Antibody variants against translation initiation factor IF-1

A loop tyrosine, flanked by proline and aspartate, stands out in this site on bacterial translation initiation factor IF-1. Beside it lies a patch of aliphatic side chains. The binder is an antibody Fv.

Target sequence: MAKKDGAIEVEGRVIEPLPNAMFRIELENGHKVLAHISGKMRQHYIRILPEDRVVVELSPYDLSRGRIVYRYK

Starting design: VH: EVQLVQSGAEVKKPGSSVKVSCKASGGTFRDDVISWVRQAPGQGLEWMGVIYPFFDKTNYAQKFQGRVTITADESTSTAYMELSSLRSEDTAVYYCARNTDKGLLFDSWGQGTLVTVSS VL: NFMLTQPHSVSESPGKTVTISCTRSSGSIEPRELQWYQQRPGSAPTTVIYEGSKRPSGVPDRFSGSIDSSSNSASLTISGLKTEDEADYYCQSFDKSTLYFVFGGGTKLTVL

Folding the sequences together gives this model.
Amino acid sequence: MAKKDGAIEVEGRVIEPLPNAMFRIELENGHKVLAHISGKMRQHYIRILPEDRVVVELSPYDLSRGRIVYRYK
Amino acid sequence: EVQLVQSGAEVKKPGSSVKVSCKASGGTFRDDVISWVRQAPGQGLEWMGVIYPFFDKTNYAQKFQGRVTITADESTSTAYMELSSLRSEDTAVYYCARNTDKGLLFDSWGQGTLVTVSS
Amino acid sequence: NFMLTQPHSVSESPGKTVTISCTRSSGSIEPRELQWYQQRPGSAPTTVIYEGSKRPSGVPDRFSGSIDSSSNSASLTISGLKTEDEADYYCQSFDKSTLYFVFGGGTKLTVL
Repeated sequence: MAKKDGAIEVEGRVIEPLPNAMFRIELENGHKVLAHISGKMRQHYIRILPEDRVVVELSPYDLSRGRIVYRYK
Repeated sequence: EVQLVQSGAEVKKPGSSVKVSCKASGGTFRDDVISWVRQAPGQGLEWMGVIYPFFDKTNYAQKFQGRVTITADESTSTAYMELSSLRSEDTAVYYCARNTDKGLLFDSWGQGTLVTVSS
Repeated sequence: NFMLTQPHSVSESPGKTVTISCTRSSGSIEPRELQWYQQRPGSAPTTVIYEGSKRPSGVPDRFSGSIDSSSNSASLTISGLKTEDEADYYCQSFDKSTLYFVFGGGTKLTVL
């Protein structure tokens, strides 16, 4: 199946906000990662709250870090 | 320190399939990123694909898409590469190689598995 | 999609210095994506340089790596050549758009 270009995307649940628009996310496999919100979500004033379900695009350079690219309603 | 031990050499006929195993020890397998890289006699290294066992994700080089399947079994800390519809030009040494979740270095390599495809 | 081009072979005398180049065909060469491996006959590759210029533990400091942004290339430099340095050398990088790992074609180093 075609993937988004240059991205490893995983689903997770927001555990807690952190300083500087960072968030701790628990992935479906139980692993925890640190993520910023994406620039597009920031531009549209999307707010991220604990327990929100999100899609995180992981960095291929550090799979413990990523950015939130989607929030489920 | 992660060590990778591969299954033994195989001789195959054209049109058949081969499945090579790669057992990891000395680390946490969930954190490993396992690639398969082959080398035909006298030729260079050719990346075939990768599995991210922790995320259950794979990515295959376009050349091998549809013929290669890479899987992993966390309970045995073993990755597998299966190549189907074998041809004589698939004769090569097949390596598994690992990088951590941080960086893009293949910091551990298996010893290699020679697969010979001949009639 | 890019290629990494290496010279097919290089040779030099013991005690001398050799430089092996690795040129990226498109997109910028990035240190964090750039590795060098040594492969002796019959053996798996081993790391000599990672992230452009870093040496793993156990690799002598006579091995060094550098990046030249203007030529979009990396160089592996081996000084004080020893006969045990005779091997094939590969550079490796990463294509962010496909998530593919990419190897250079390899360079045979002969120490005469």

All structures here are computed, as is every verdict on whether binding rises, falls or holds; nothing is measured. H: and L: mark the binder's heavy and light chains, and unprefixed residues belong to the target. Numbering is sequential along each chain. The starting design is the first running best.

1. Is the H:Y52R/L:R32Y variant predicted to bind more tightly or more loosely than the running best? Result: Far more loosely, so it is set aside. In CDR-H2, H:Tyr52 rests against Ile8 and Leu63, while L:Arg32 in CDR-L1 lies against Tyr61. The variant cannot be placed reliably on the target. A charged arginine may suit the aliphatic patch poorly, but neither mutation is tested alone.

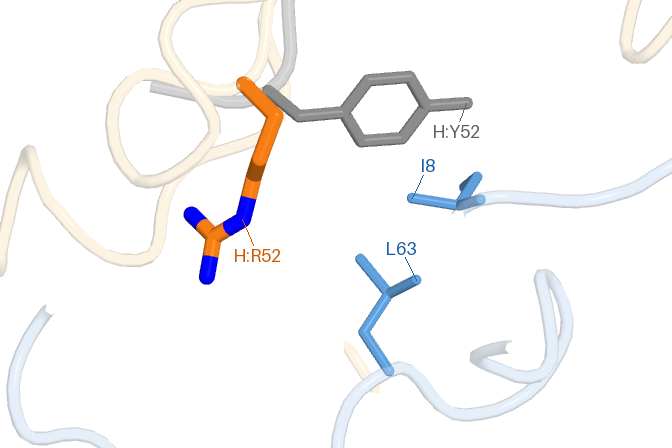
H:Y52R near target Ile8 and Leu63, overlaid on the earlier pose, with the old side chain gray, the new one orange and target residues blue. The close-ups each come from a single predicted structure, whose polar contacts are dashed; some don't hold up in repeat predictions, and the text doesn't count them.

2. Does H:K57Y retain, exceed or fall short of the running best's predicted binding? Result: It falls short, and the lysine stays. H:Lys57 in CDR-H2 hydrogen bonds to the backbone of Glu9, in a target strand. A stiffer tyrosine may be unable to reproduce that bond, though the modelled complex is too uncertain to show a cause.

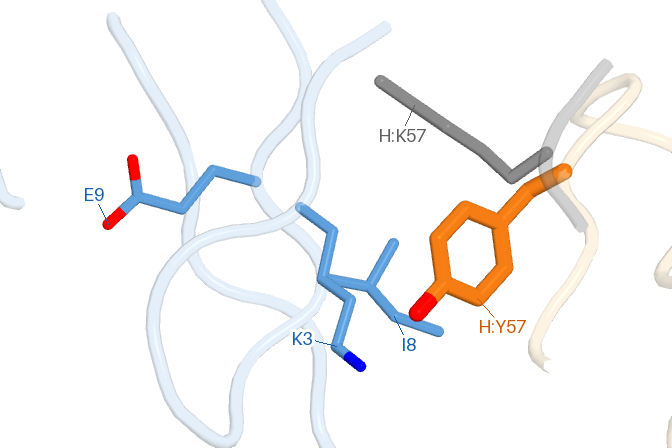
H:K57Y with target Lys3, Ile8 and Glu9.

3. Is predicted binding better after H:K102Y, or not? Result: It is far worse, and the mutation is dropped. H:Lys102 in CDR-H3 forms a salt bridge with Asp62 and a hydrogen bond to Ser64. No dependable arrangement emerges with tyrosine, whose bulky, neutral ring plausibly fits this polar spot badly.

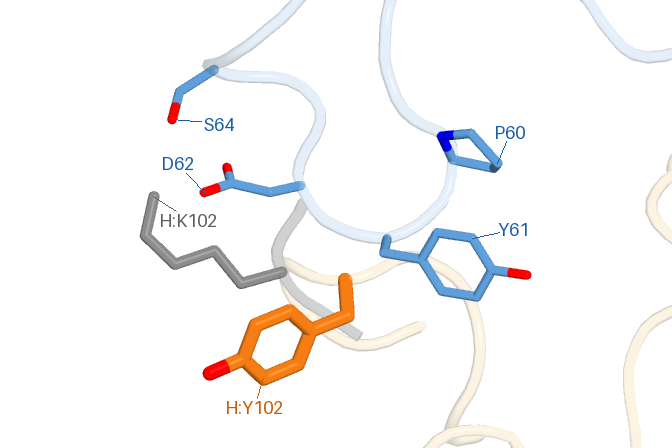
H:K102Y overlaid on the earlier pose, with target Pro60, Tyr61, Asp62 and Ser64.

4. Should we expect H:R30K to bind more tightly or more loosely? Result: Neither; it is predicted to bind about as well, and the running best stands. H:Arg30 in CDR-H1 only grazes Asn29, and lysine makes no lasting contact. The exchange keeps the charge at a peripheral position, so there is probably little to lose.

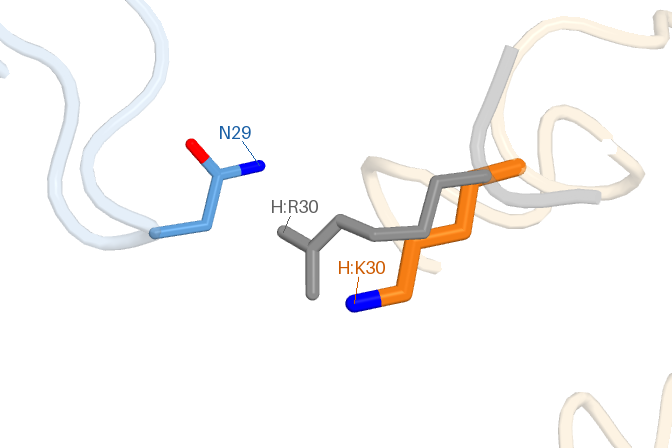
H:R30K with target Asn29.

5. Does L:S97Y match, exceed or fall short of the running best in computed binding? Result: It falls far short and is discarded. L:Ser97 in CDR-L3 merely brushes Asp5, and the variant's position on the target is unresolved. So faint a contact does not explain the loss, although there may be too little room for a ring.

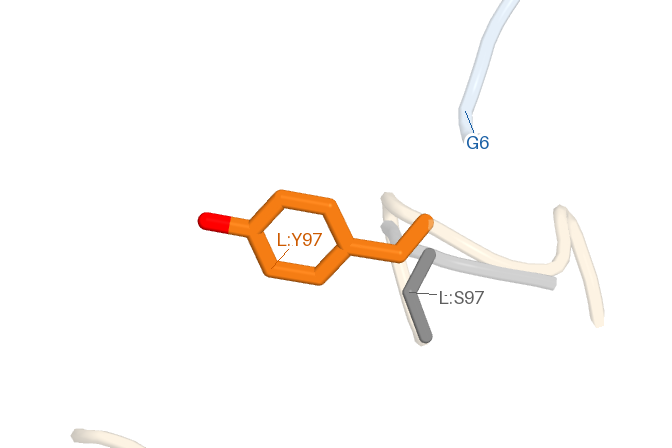
L:S97Y overlaid on the earlier pose, with target Gly6.

6. Is modelled binding better after H:D101Y? Result: Better, yes, and this becomes the running best. H:Asp101 in CDR-H3 touches Leu63 and shares a backbone-to-backbone hydrogen bond with it. Tyrosine keeps these, packs against Ser64 and hydrogen bonds to His31. The wider contact, or the removal of a negative charge near Asp62, may outweigh the accompanying loss of the H:Lys102 salt bridge.

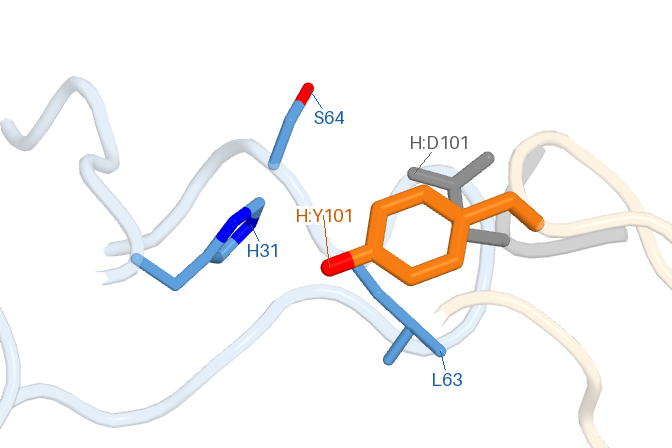
H:D101Y with target His31, Leu63 and Ser64.

7. Does L:E33I tighten or loosen predicted binding? Result: It loosens it greatly, so the glutamate remains. L:Glu33 in CDR-L1 both lies against Tyr61 and hydrogen bonds to it. The variant yields no trustworthy pose. Isoleucine's side chain cannot form a hydrogen bond, which suggests that Tyr61 needs a polar partner here.

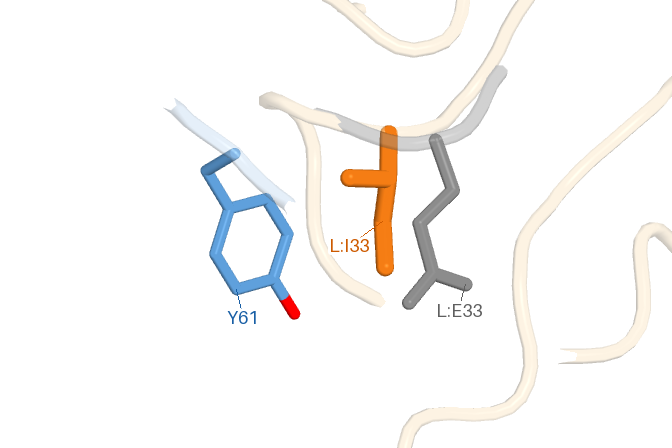
L:E33I with target Tyr61.

8. Does H:F54I retain, exceed or fall short of the running best's computed binding? Result: It exceeds it and is carried forward. H:Phe54 in CDR-H2 packs against Asn29 and His31, with a backbone hydrogen bond to Asn29. Isoleucine keeps the bond and the His31 contact but gives up the Asn29 packing, and neighbouring H:Phe55 loses contact with His31. A smaller side chain may sit more comfortably, but the contacts do not account for the gain.

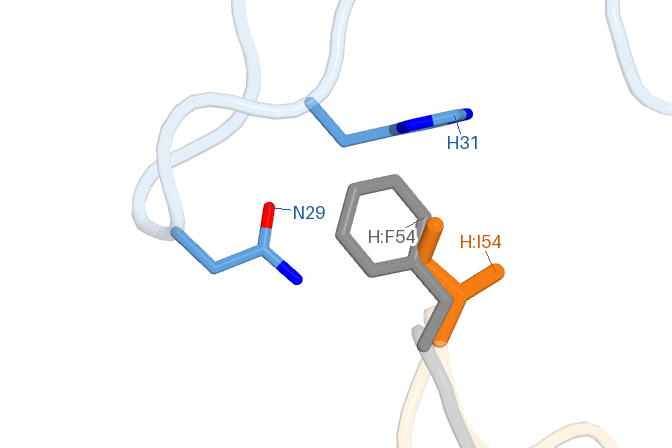
H:F54I with target Asn29 and His31.

9. Is binding expected to be better after L:L99H, or not? Result: Not better; it is about unchanged, and so the running best stays. L:Leu99 in CDR-L3 touches Ala7 and Ile8, whereas histidine touches Gly6, Ala7 and Pro60. Elsewhere, H:Phe55 picks up Ile8 and H:Lys57 loses its bond to Glu9. These gains and losses may cancel.

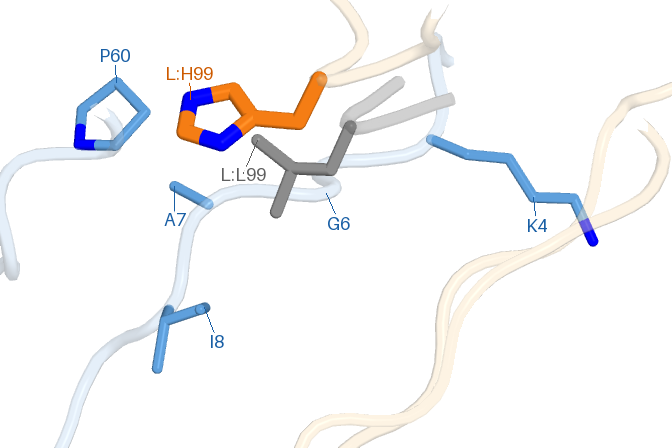
L:L99H with target Lys4, Gly6, Ala7, Ile8 and Pro60.

10. Is H:N99R/L:L99H predicted to bind more tightly or more loosely? Result: More tightly, and both mutations join the running best. H:Asn99 in CDR-H3 has no stable contact, but arginine hydrogen bonds to the Pro60 backbone and lies against Leu63. L:His99 again trades Ile8 for Gly6 and Pro60, now also bonding to the Gly6 backbone. H:Phe55 regains His31, while L:Lys96 loses its packing against Tyr61. Since the histidine alone is neutral in variant 9, the gain seems to come from the arginine or from the pairing.

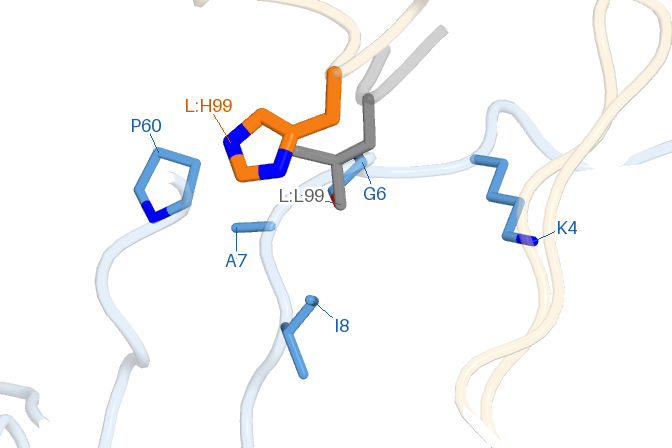
L:L99H in the paired variant, with target Lys4, Gly6, Ala7, Ile8 and Pro60.

11. Does L:F94L preserve, exceed or fall short of the running best's modelled binding? Result: It falls short and is not kept. L:Phe94 in CDR-L3 sits against Pro60, and so does leucine, so the contact alone does not explain the difference. Aromatic rings often stack well on proline, and leucine may offer a poorer surface.

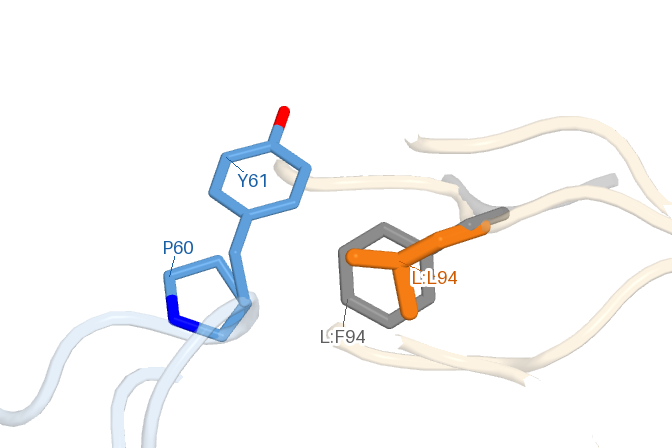
L:F94L with target Pro60 and Tyr61.

12. Is computed binding better after H:K57I/H:Y101S? Result: No, it is about the same, and neither mutation is adopted. H:Ile57 exchanges the Glu9 hydrogen bond for contact with Met1. H:Ser101 keeps the backbone bond and packing with Leu63 but loses Ser64, and H:Arg99 no longer rests on Leu63. The Glu9 bond thus looks dispensable here, so its loss alone may not explain variant 2.

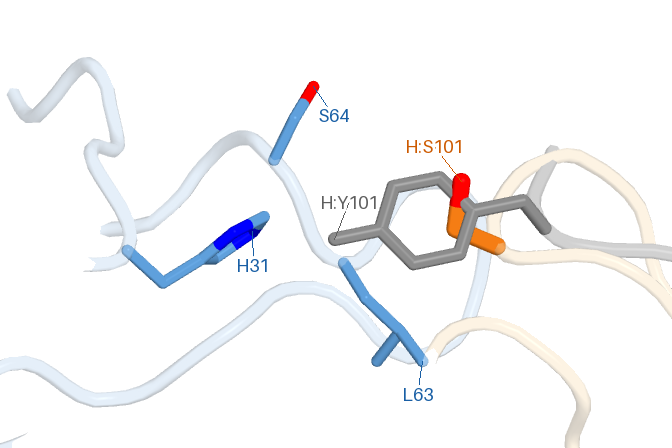
H:Y101S with target His31, Leu63 and Ser64.

13. Would H:Y101H/L:K96L be expected to bind more tightly or more loosely? Result: Neither; predicted binding is similar, and the running best holds. H:His101 loses the Ser64 contact while keeping the packing and backbone bond with Leu63. In CDR-L3, L:Leu96 settles against Tyr61, which the lysine only skims. A backbone bond needs no particular side chain, which may be why the heavy-chain position accepts such different residues.

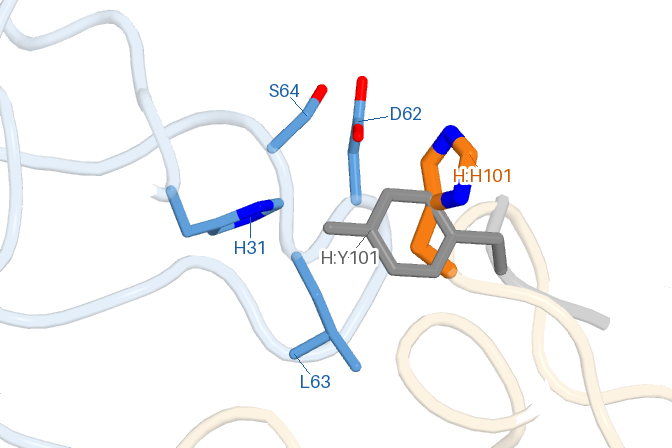
H:Y101H with target His31, Asp62, Leu63 and Ser64.

14. Does H:R99L/L:R32I retain, exceed or fall short of the running best's predicted binding? Result: It retains it, without displacing the running best. H:Leu99 loses the arginine's contacts with Pro60 and Leu63 and finds no steady replacement. L:Ile32 lies against Tyr61, as L:Arg32 does. Either the lost contacts matter less than variant 10 suggests, or the light-chain mutation compensates.

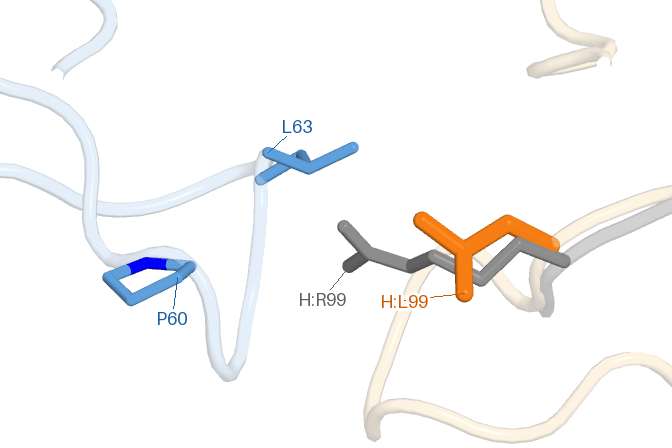
H:R99L with target Pro60 and Leu63.

15. Is predicted binding better after H:Y52S/H:K102Q, or not? Result: It is worse, and the pair is dropped. H:Tyr52 covers Ile8 and Leu63, whereas serine scarcely reaches Ile8. H:Gln102 packs against Asp62, as the lysine does at this stage. Lost hydrophobic cover is a likely cause, but the removal of positive charge may also count, and the effects cannot be separated.

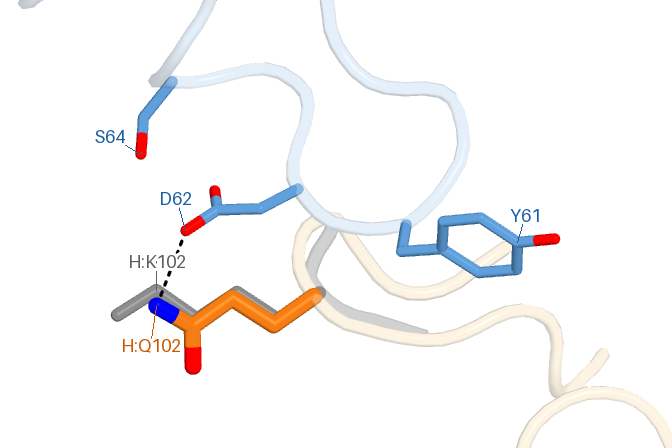
H:K102Q with target Tyr61, Asp62 and Ser64.

16. Does H:R99I/L:R32Q make modelled binding tighter or looser? Result: Neither; it is about level, and the running best is unchanged. H:Ile99 gives up the contacts with Pro60 and Leu63, while L:Gln32 maintains the packing against Tyr61. Together with variant 14, this suggests that the light-chain position can supply that surface without a positive charge.

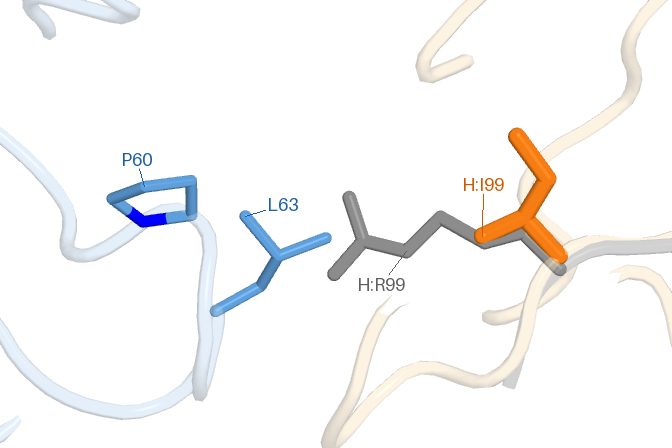
H:R99I with target Pro60 and Leu63.

17. Does H:R30F match, exceed or fall short of the running best in computed binding? Result: It roughly matches it and is not carried forward. Phenylalanine replaces the glancing contact between H:Arg30 and Asn29 with packing against His31. As in variant 4, this edge position appears to contribute little.

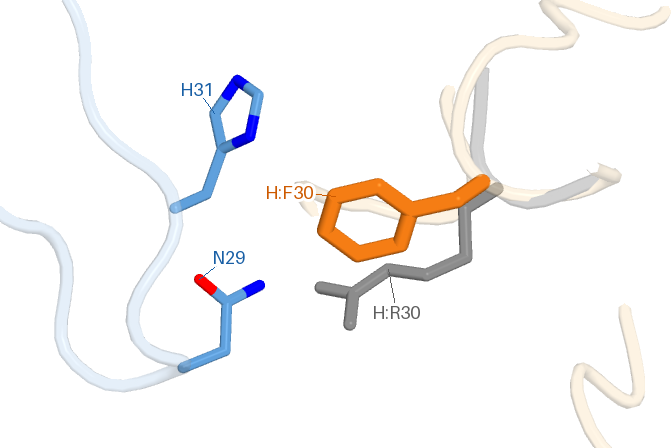
H:R30F with target Asn29 and His31.

The best design overall is variant 10, which carries H:F54I/H:N99R/H:D101Y/L:L99H. It is predicted to bind far better than the start, and its interface is modelled with confidence.

Final design: VH: EVQLVQSGAEVKKPGSSVKVSCKASGGTFRDDVISWVRQAPGQGLEWMGVIYPIFDKTNYAQKFQGRVTITADESTSTAYMELSSLRSEDTAVYYCARRTYKGLLFDSWGQGTLVTVSS VL: NFMLTQPHSVSESPGKTVTISCTRSSGSIEPRELQWYQQRPGSAPTTVIYEGSKRPSGVPDRFSGSIDSSSNSASLTISGLKTEDEADYYCQSFDKSTHYFVFGGGTKLTVL

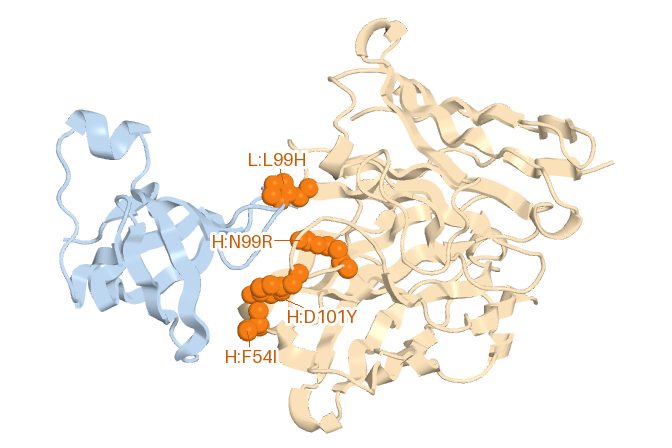
The whole final complex, with the target pale blue, the binder pale orange and side chains that differ from the start shown as orange spheres.

The predictions favor a binder that holds the target loop from Pro60 to Ser64 and covers the adjacent hydrophobic patch. On the loop, H:Tyr101 and H:Gly103 form backbone hydrogen bonds with Leu63 and Tyr61, respectively. Tyrosine is preferred to aspartate at H:101, though serine and histidine are tolerated in paired mutations. Tyr61 appears to want a hydrogen-bonding partner at L:33, with packing from H:Leu104 and the more permissive L:32. Pro60 is better served by an aromatic ring at L:94 than by leucine, and lysine remains the best-supported choice at H:102, beside Asp62.

Over the patch, the favored design keeps H:Tyr52 on Ile8 and Leu63, with isoleucine at H:54 against His31. H:Phe55, which is never varied, spreads across Ile8, Val10, Leu27, His31, Leu58 and Leu63. H:Arg99 and L:His99 are favored together and bond to the target backbone, although the arginine can be replaced when L:32 also changes.

The predictions argue against tyrosine at H:57, H:102 or L:97 and against isoleucine at L:33. Less certainly, since the evidence comes from pairs, they also disfavor a small or charged residue at H:52.